# Side-chain swaps in a nanobody designed against a Butyrivibrio ATPase

Target, an ATPase sequence (possibly a single domain) from an unclassified Butyrivibrio: MTDYFYTRKEQLEKLLSKYEFEACKLPDGTLAIYNNGARCYHHTKTKEGKSTRSYIPKENYDLVRKLARKTLLLDNIRDAKNELAAIKAYLKVRKKCRYNDILSKNSPYLQFLSPQFAWLDDDGYESNPNHPEALIIKAPKGQFVRSKSEAIIAYALFENHLSYQYEAKQIIDNIIVYPDFSIRHPGNGKTYIWEHFGLADQITYQNSMTSKIRNYINAGYVPGDNLILTFETKDCPLDISYVHTLIQYHFGPFENRI

Starting binder, a nanobody (VHH): EVQLLESGGGEVQPGGSLRLSCAASGFTLRPLPMSWYRQAPGKQREWVSVIYPGGFTLYAESVKGRFTISRDNAKNTLYLQMSSLRAEDTAVYYCTSVGPPAGGGGRPKLYWGQGTLVTVKP

The two are predicted to dock like this:
């Protein structure tokens, strides 16, 4: 949700360090300009704090340029500090609200809200009975999944507080399927499917993969909309940054609001 | 500025071929899936094809075996090769991609091209 604001915060912190370093190299004091630039003065303070003003003759206008640059730089520093302060306040407020979300899994309010906000059950659903020996990789909610890539996706869904089920039985067009993830979309209450294919370059796997995808498409699921597909090959492993992009695109933080 | 610009539409006889292009500017296509959609007059927009990072492709049943999606990363361009065209393929064709947030803030955005018209004469 807040990847932009964390990134911008870091950018502003770097920018401020650069600007403050540059400002330290410039002359002490300020520039005063009179008569539309005809006369320029250097305002300084003594060790005792007394203000002084010195006329800058034309042959010393390098000092005028340096003082003018310092004025611009100090203004940019002030602006960047104001933006940084606003971002820090925003992140503090959003972090607090996130922990108090009425739509969170254990909220006592869920029982009184529309069924479209109901979280999917974490247990008690029928799951894929095939090859239980392959369920060896730890995932959130005390579950085990079949691959590290599935765990990465599950962890990303969990960290973003999305309601999902791993390998839950679904019946689509009278065909039983076990999607890797069935996700309740928080904004519209519809079930989204996320399938990850970790062996997409293996010929023996491609027929099963293609048949499964065709079943979803024939049932009205649309790749890139309510059908999220990710593919992995030996030469193209799962990109964690791409997983986060898909989550923000499909389920972004503003999609949790009524 | 992020833009997707389709070209290559036109009129064709049944059974004919066309190649659509979609040039992207303002971002790099390679790490993201790219899609083609189409909208016939008076109908809802429908998904046609998608190409994923790593080269995996999918097609709507109505076009499978006749259309081929591809991309050229050096030209930052998506293609749709259409063959064995039918009257029901008449539509405005759009390319899409998820891309960077607009205005430097918010979440990733779905970008659409302006569309290119394909007309298959009866």
């Amino acid at each position: 949700m807040t990847d932009y604001f964390y990134t911008r915060k870091e950018q502003l912190e770097k920018l401020l360090s650069k600007y403050e370093f540059e400002a330290c190299k410039l002359p002490d004091g300020t520039l005063a300009i009179y008569n539309n630039g005809a006369r320029c003065y250097h305002h300084t303070k003594t060790k005792e704090g007394k203000s002084t003003r010195s006329y800058i003759p034309k042959e010393n206008y390098d000092l005028v340029r340096k003082l003018a640059r310092k004025t611009l730089l100090l203004d940019n520093i002030r602006d960047a500090k104001n933006e940084l302060a606003a971002i820090k306040a925003y992140l503090k407020v959003r972090k607090k609200c996130r922990y108090n979300d009425i739509l969170s899994k254990n909220s006592p309010y869920l029982q009184f809200l529309s069924p479209q906000f109901a979280w999917l059950d974490d247990d008690g659903y029928e799951s894929n009975p095939n090859h239980p020996e392959a369920l060896i990789i730890k995932a959130p909610k005390g579950q085990f999944v079949r691959s590290k890539s599935e765990a990465i996706i599950a962890y990303a869904l969990f960290e973003n507080h999305l309601s999902y089920q791993y390998e839950a039985k679904q019946i689509i067009d009278n065909i039983i399927v076990y999607p890797d993830f069935s996700i309740r979309h928080p904004g519209n209450g519809k079930t989204y499917i996320w399938e990850h294919f970790g062996l997409a370059d293996q010929i023996t796997y491609q027929n099963s993969m293609t048949s499964k995808i065709r079943n979803y498409i024939n049932a009205g699921y649309v790749p890139g909309d309510n059908l999220i597909l990710t593919f992995e090959t030996k030469d193209c492993p799962l990109d964690i940054s791409y997983v986060h992009t898909l989550i923000q695109y499909h389920f972004g933080p503003f999609e949790n609001r009524i | 500025e992020v833009q997707l610009l389709e070209s290559g539409g036109g009129e064709v006889q049944p059974g004919g071929s066309l190649r659509l292009s979609c040039a992207a500017s303002g971002f790099t296509l390679r790490p993201l899936p790219m899609s083609w959609y189409r909208q016939a007059p008076g109908k809802q927009r429908e998904w046609v094809s998608v190409i994923y990072p790593g080269g995996f492709t999918l097609y709507a049943e109505s076009v499978k075996g006749r259309f081929t999606i591809s991309r050229d990363n050096a030209k930052n361009t998506l293609y749709l090769q259409m063959s064995s065209l039918r009257a029901e393929d008449t539509a405005v064709y759009y390319c899409t991609s998820v891309g960077p947030p607009a205005g430097g803030g918010g979440r990733p955005k779905l970008y659409w091209g302006q569309g290119t018209l394909v007309t298959v004469k009866p």

Residues are numbered sequentially along each chain, not by an antibody scheme. The modelled site was largely nonpolar and aromatic. In one part, binder Trp47 of the framework and Tyr52, Phe56 and Leu58 of CDR2 covered a patch that included target Ile213 and Ile217 in a helix, Val222 and Pro223 in a loop, and the strand residues Leu229 and Phe231. In the other, CDR1 and CDR3 met a helical stretch bearing target Tyr242, Thr245, Gln248 and Tyr249, while binder Arg107 formed a salt bridge with target Glu255.

All structures and all effects of sequence changes were inferred by computation, not measured. Each trial made one swap in the working design, meaning the best design up to that point, and was compared with it.

## Trial 1: P31T

The P31T variant was predicted to bind the target about as well as the starting design. Binder Pro31, in CDR1, only grazed target Tyr242, and threonine made no lasting contact in its place. Neither side chain appeared to contribute much directly, and proline was retained.

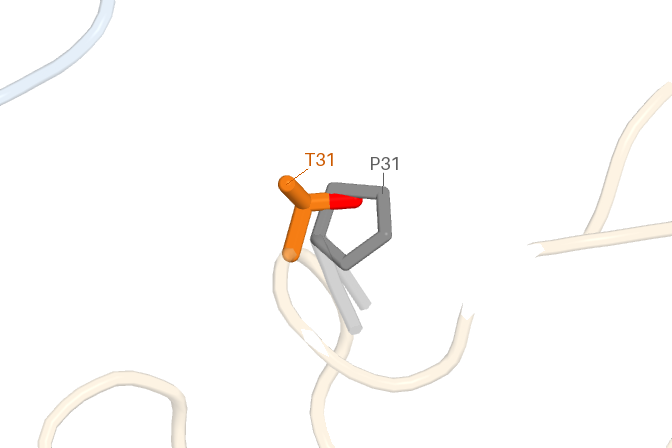
Close-up of P31T, with the old side chain gray and the new one orange; target residues, otherwise blue, are too distant to be drawn. These views use one predicted model apiece and draw its polar contacts as dashes; the text follows the consensus of the predictions, so the two can differ.

## Trial 2: F56K

Against the working design, the F56K variant lost heavily on predicted affinity. Binder Phe56, in CDR2, had rested against target Met209, Ile213 and Phe231. With lysine, the binder could not be placed reliably, so its new contacts are unknown. A likely cause was the cost of drawing a charged amine out of water and onto a hydrophobic patch. The swap was discarded.

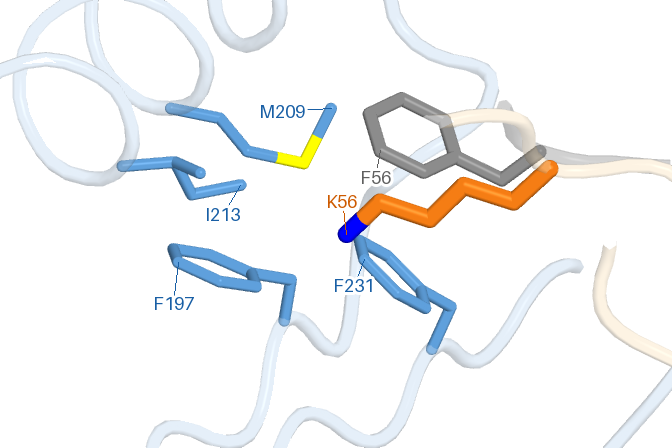
F56K, with the variant laid onto the earlier design's pose, beside target Phe197, Met209, Ile213 and Phe231.

## Trial 3: G99D

Predicted affinity for G99D declined from that of the working design. Binder Gly99, in CDR3, had no consistent contact with the target, and the aspartate variant gave no dependable binding arrangement, so contacts do not explain the result. Glycine may have permitted a loop shape that a larger, charged residue disturbed. It stayed in place.

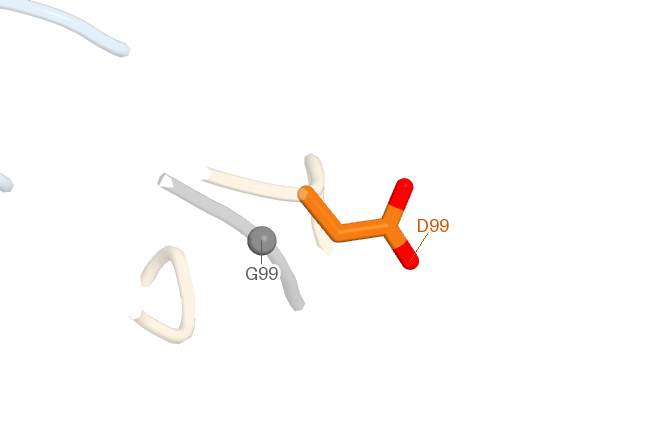
G99D, with no target residue near enough to be drawn.

## Trial 4: G105M

G105M, within the binder's CDR3, had an essentially neutral influence on predicted binding. Gly105 had brushed target Tyr4, whereas methionine found no stable partner. A long hydrophobic side chain presumably offered little without a surface to settle on, and the swap was not carried forward.

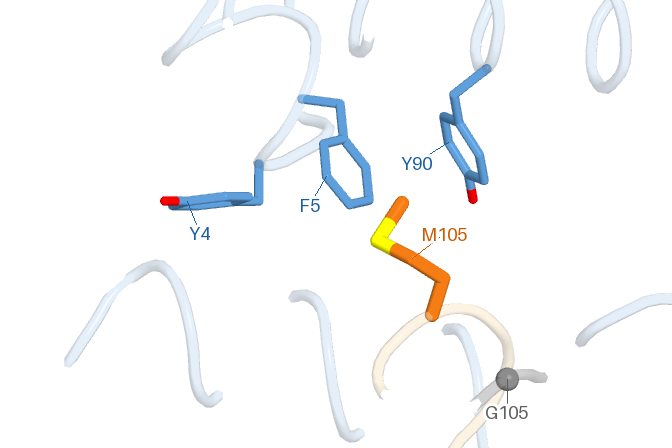
G105M, shown with target Tyr4, Phe5 and Tyr90.

## Trial 5: F56V

F56V in the binder strengthened predicted binding to the target. Where phenylalanine had spanned target Met209, Ile213 and Phe231, valine lay against Phe231 alone, so added contact was not the explanation. The compact, branched side chain may have let CDR2 sit more comfortably than the bulky ring did. Together with F56K, this suggested that the position suited a nonpolar residue but did not need an aromatic one. F56V entered the working design.

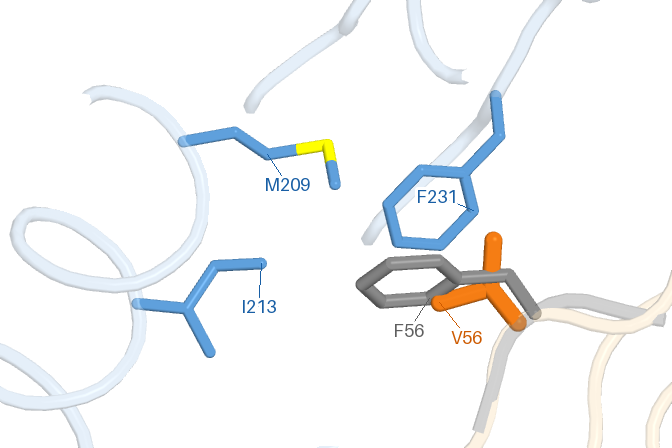
F56V, shown with target Met209, Ile213 and Phe231.

## Trial 6: L32V

When L32V was modelled, the complex with the target was destabilized. Binder Leu32, in CDR1, had leaned on target Tyr242, while valine kept no regular contact with the target. Valine is also hydrophobic, but it is shorter and branches closer to the backbone, and it probably lacked the reach to meet the tyrosine. Leu32 was kept.

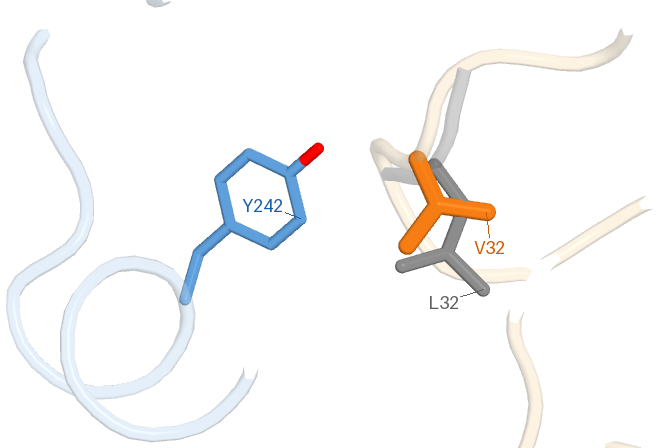
L32V, with the old binder laid onto the new pose, beside target Tyr242.

## Trial 7: P33M

For the P33M variant, the interface was predicted to bind better than that of the working design. Binder Pro33, in CDR1, had contacted target Tyr242, whereas methionine lay against target Gly224. Having no side chain, that glycine leaves room for a flexible nonpolar group to approach the target loop.

Neighbouring binder Leu32 also gained a backbone hydrogen bond to target Tyr242 and a contact with Thr245. The benefit could have come from the methionine itself, from freeing CDR1 of a proline's constraint, or from both. The working design became P33M+F56V.

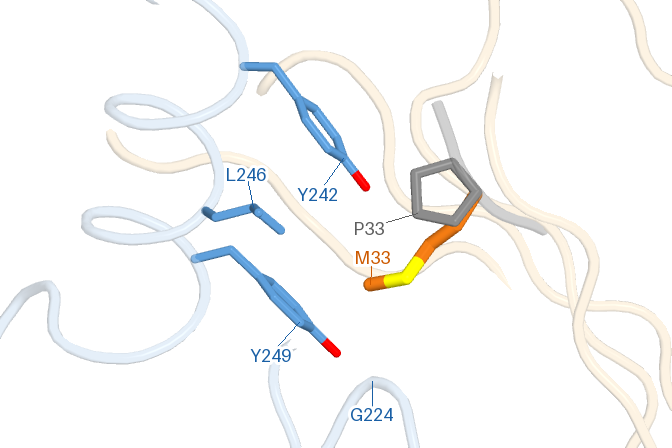
P33M, shown with target Gly224, Tyr242, Leu246 and Tyr249.

## Trial 8: P108V

Compared with the working design, the P108V variant lost on predicted affinity. Binder Pro108, in CDR3, had nestled against target Thr245, Gln248 and Tyr249. Valine preserved the contacts with Thr245 and Tyr249 but not with Gln248. The proline ring probably fitted these adjacent helical turns more closely and may also have stiffened CDR3. Proline remained.

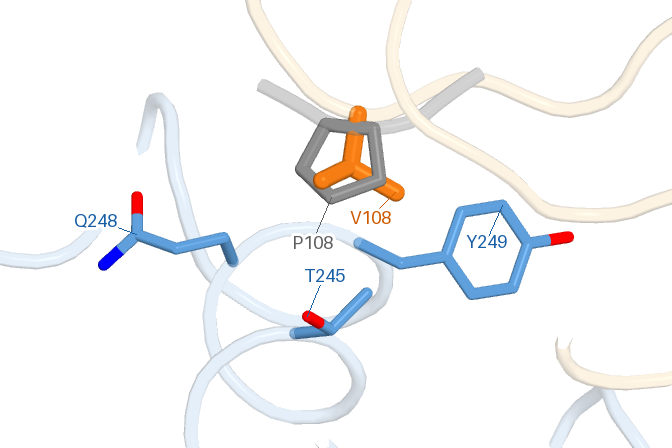
P108V, shown with target Thr245, Gln248 and Tyr249.

## Trial 9: P53V

Computed affinity for P53V showed no clear departure from the working design. Binder Pro53, in CDR2, had sat against target Tyr242, whereas valine only skimmed target Cys236. The backbone hydrogen bond from binder Leu32 to target Tyr242 also disappeared. These losses apparently cost little, but the swap brought no gain and was not adopted.

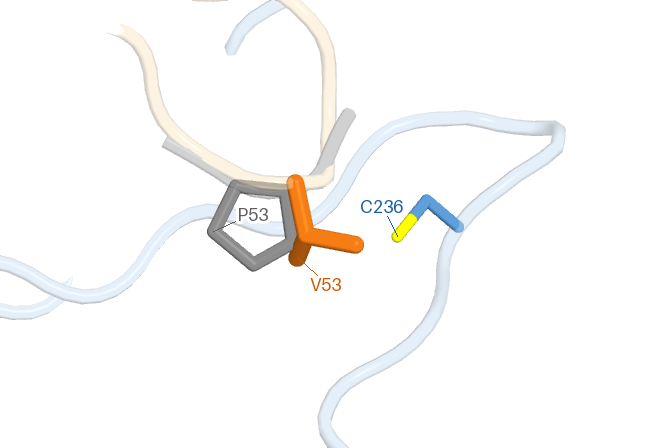
P53V, with the old binder laid onto the new pose, beside target Cys236.

## Trial 10: P53D

P53D, at the same CDR2 position, neither clearly favored nor disfavored predicted binding. Aspartate gave up proline's contact with target Tyr242 without forming a persistent one of its own, and the hydrogen bond from binder Leu32 was again lost. Tolerance of both valine and aspartate suggested that neither the proline contact nor that bond was essential. The working design kept Pro53.

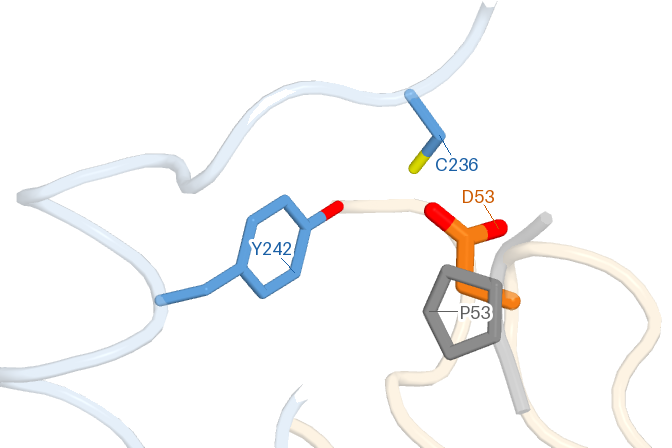
P53D, shown with target Cys236 and Tyr242.

## Trial 11: G54A

G54A in the binder was predicted to strengthen binding. Gly54, in CDR2, had made no sustained contact, while alanine rested against target Cys236 in a loop. The added methyl group plausibly filled a small gap beside this weakly polar residue, and it may also have reduced the flexibility of CDR2. The working design became P33M+G54A+F56V.

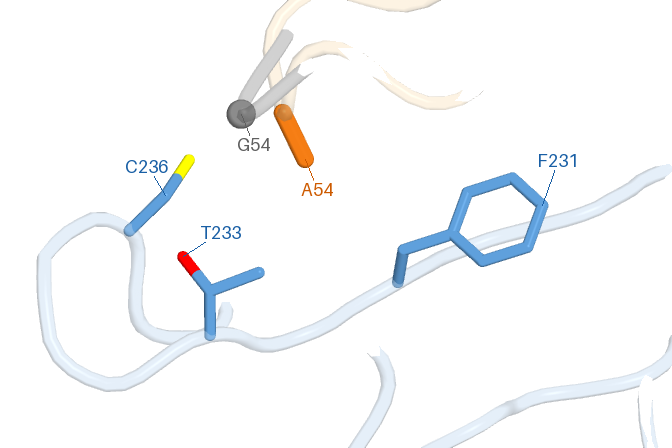
G54A, shown with target Phe231, Thr233 and Cys236.

## Trial 12: P108A

When P108A was modelled, the complex was greatly destabilized. Binder Pro108 had fitted closely against target Thr245, Gln248 and Tyr249, and alanine scarcely reached them. Valine, tried in an earlier working design, had preserved more of this packing and cost less. The pattern suggested that side-chain bulk mattered here, perhaps along with proline's rigidity. The swap was rejected.

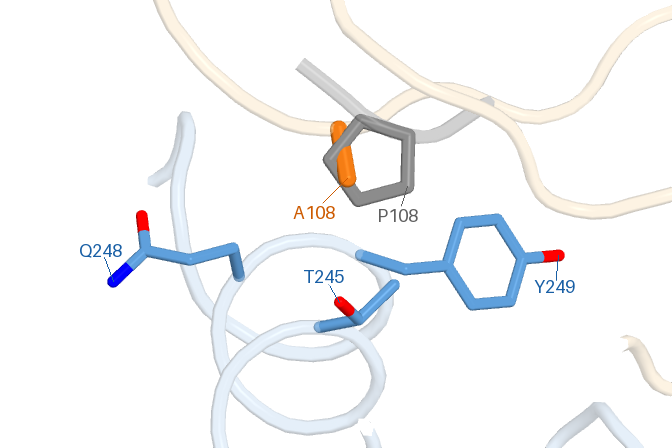
P108A, shown with target Thr245, Gln248 and Tyr249.

## Trial 13: P31K

Expected affinity for P31K fell below that of the working design. Binder Pro31 had no stable target contact at this stage, and lysine made only glancing contact with target Tyr242. Larger changes appeared at binder Leu32, which lost its packing against target Tyr242 and Thr245 as well as its backbone hydrogen bond. A new hydrogen bond from binder Arg107 to the backbone of target Gly252 evidently did not compensate.

Because the swaps at position 53 had shed the Leu32 hydrogen bond without clear penalty, the lost packing was the likelier cause. Threonine had been tolerated at position 31 in the starting design, so lysine's length or charge may have unsettled CDR1, or the loop may have become more sensitive after P33M. Pro31 was retained.

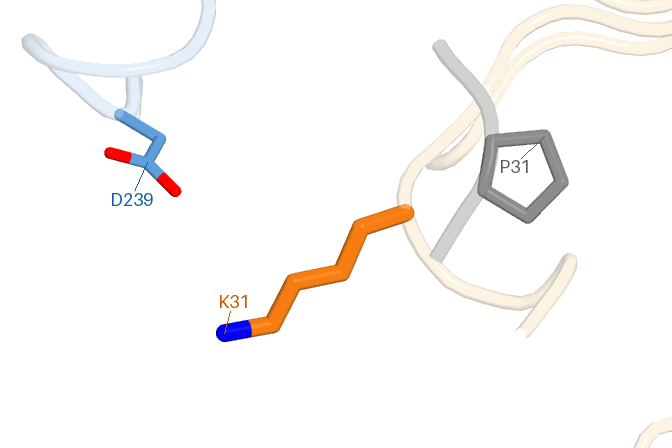
P31K, with the old binder laid onto the new pose, beside target Asp239.

## Trial 14: L110N

Against the working design, the L110N variant roughly tied on predicted affinity. Binder Leu110, in CDR3, lay against target Tyr249, and asparagine did the same. An amide of similar size can also rest on an aromatic ring, which may explain why the change in polarity mattered little. Leucine stayed.

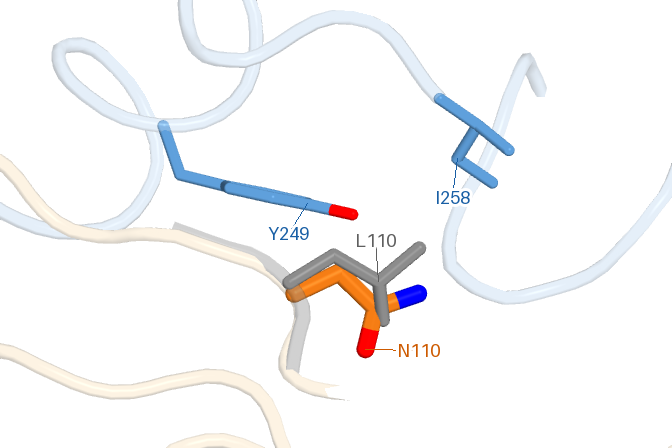
L110N, shown with target Tyr249 and Ile258.

## The final design: P33M+G54A+F56V

The best design overall carried P33M+G54A+F56V. It was predicted to bind far better than the starting nanobody, and its interface was modelled with confidence.

Final sequence: EVQLLESGGGEVQPGGSLRLSCAASGFTLRPLMMSWYRQAPGKQREWVSVIYPAGVTLYAESVKGRFTISRDNAKNTLYLQMSSLRAEDTAVYYCTSVGPPAGGGGRPKLYWGQGTLVTVKP

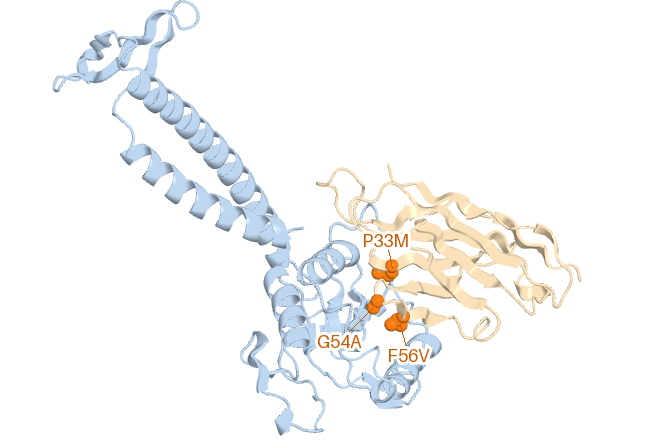
The whole final complex, with the target pale blue, the binder pale orange and the side chains changed by P33M+G54A+F56V as orange spheres.

## What the predictions favored at this target

The predictions favored nonpolar side chains sized to their surroundings. Along the target helix from Tyr242 to Tyr249, the most sensitive contacts tested were binder Leu32, which finally reached target Tyr242, Thr245 and Leu246, and binder Pro108, set against target Thr245, Gln248 and Tyr249. Elsewhere, the binder did best with a flexible methionine at position 33 facing target Gly224, a small alanine at 54 facing Cys236 and a compact valine at 56 facing Phe231.

Binder Trp47, Val50, Tyr52 and Leu58 covered the rest of the hydrophobic patch, and Val98 met target Tyr249. Salt bridges joined binder Glu61 to target Arg214 and binder Arg107 to target Glu255, although binder Lys64 remained near the like-charged Arg214. These positions were not varied, so their importance rests on modelled contacts alone.

The predictions disfavored lysine at binder positions 31 and 56, aspartate in place of Gly99, shortening Leu32 to valine, and replacing Pro108 with valine or especially alanine. Positions 53, 105 and 110 tolerated the swaps tried but gained nothing from them.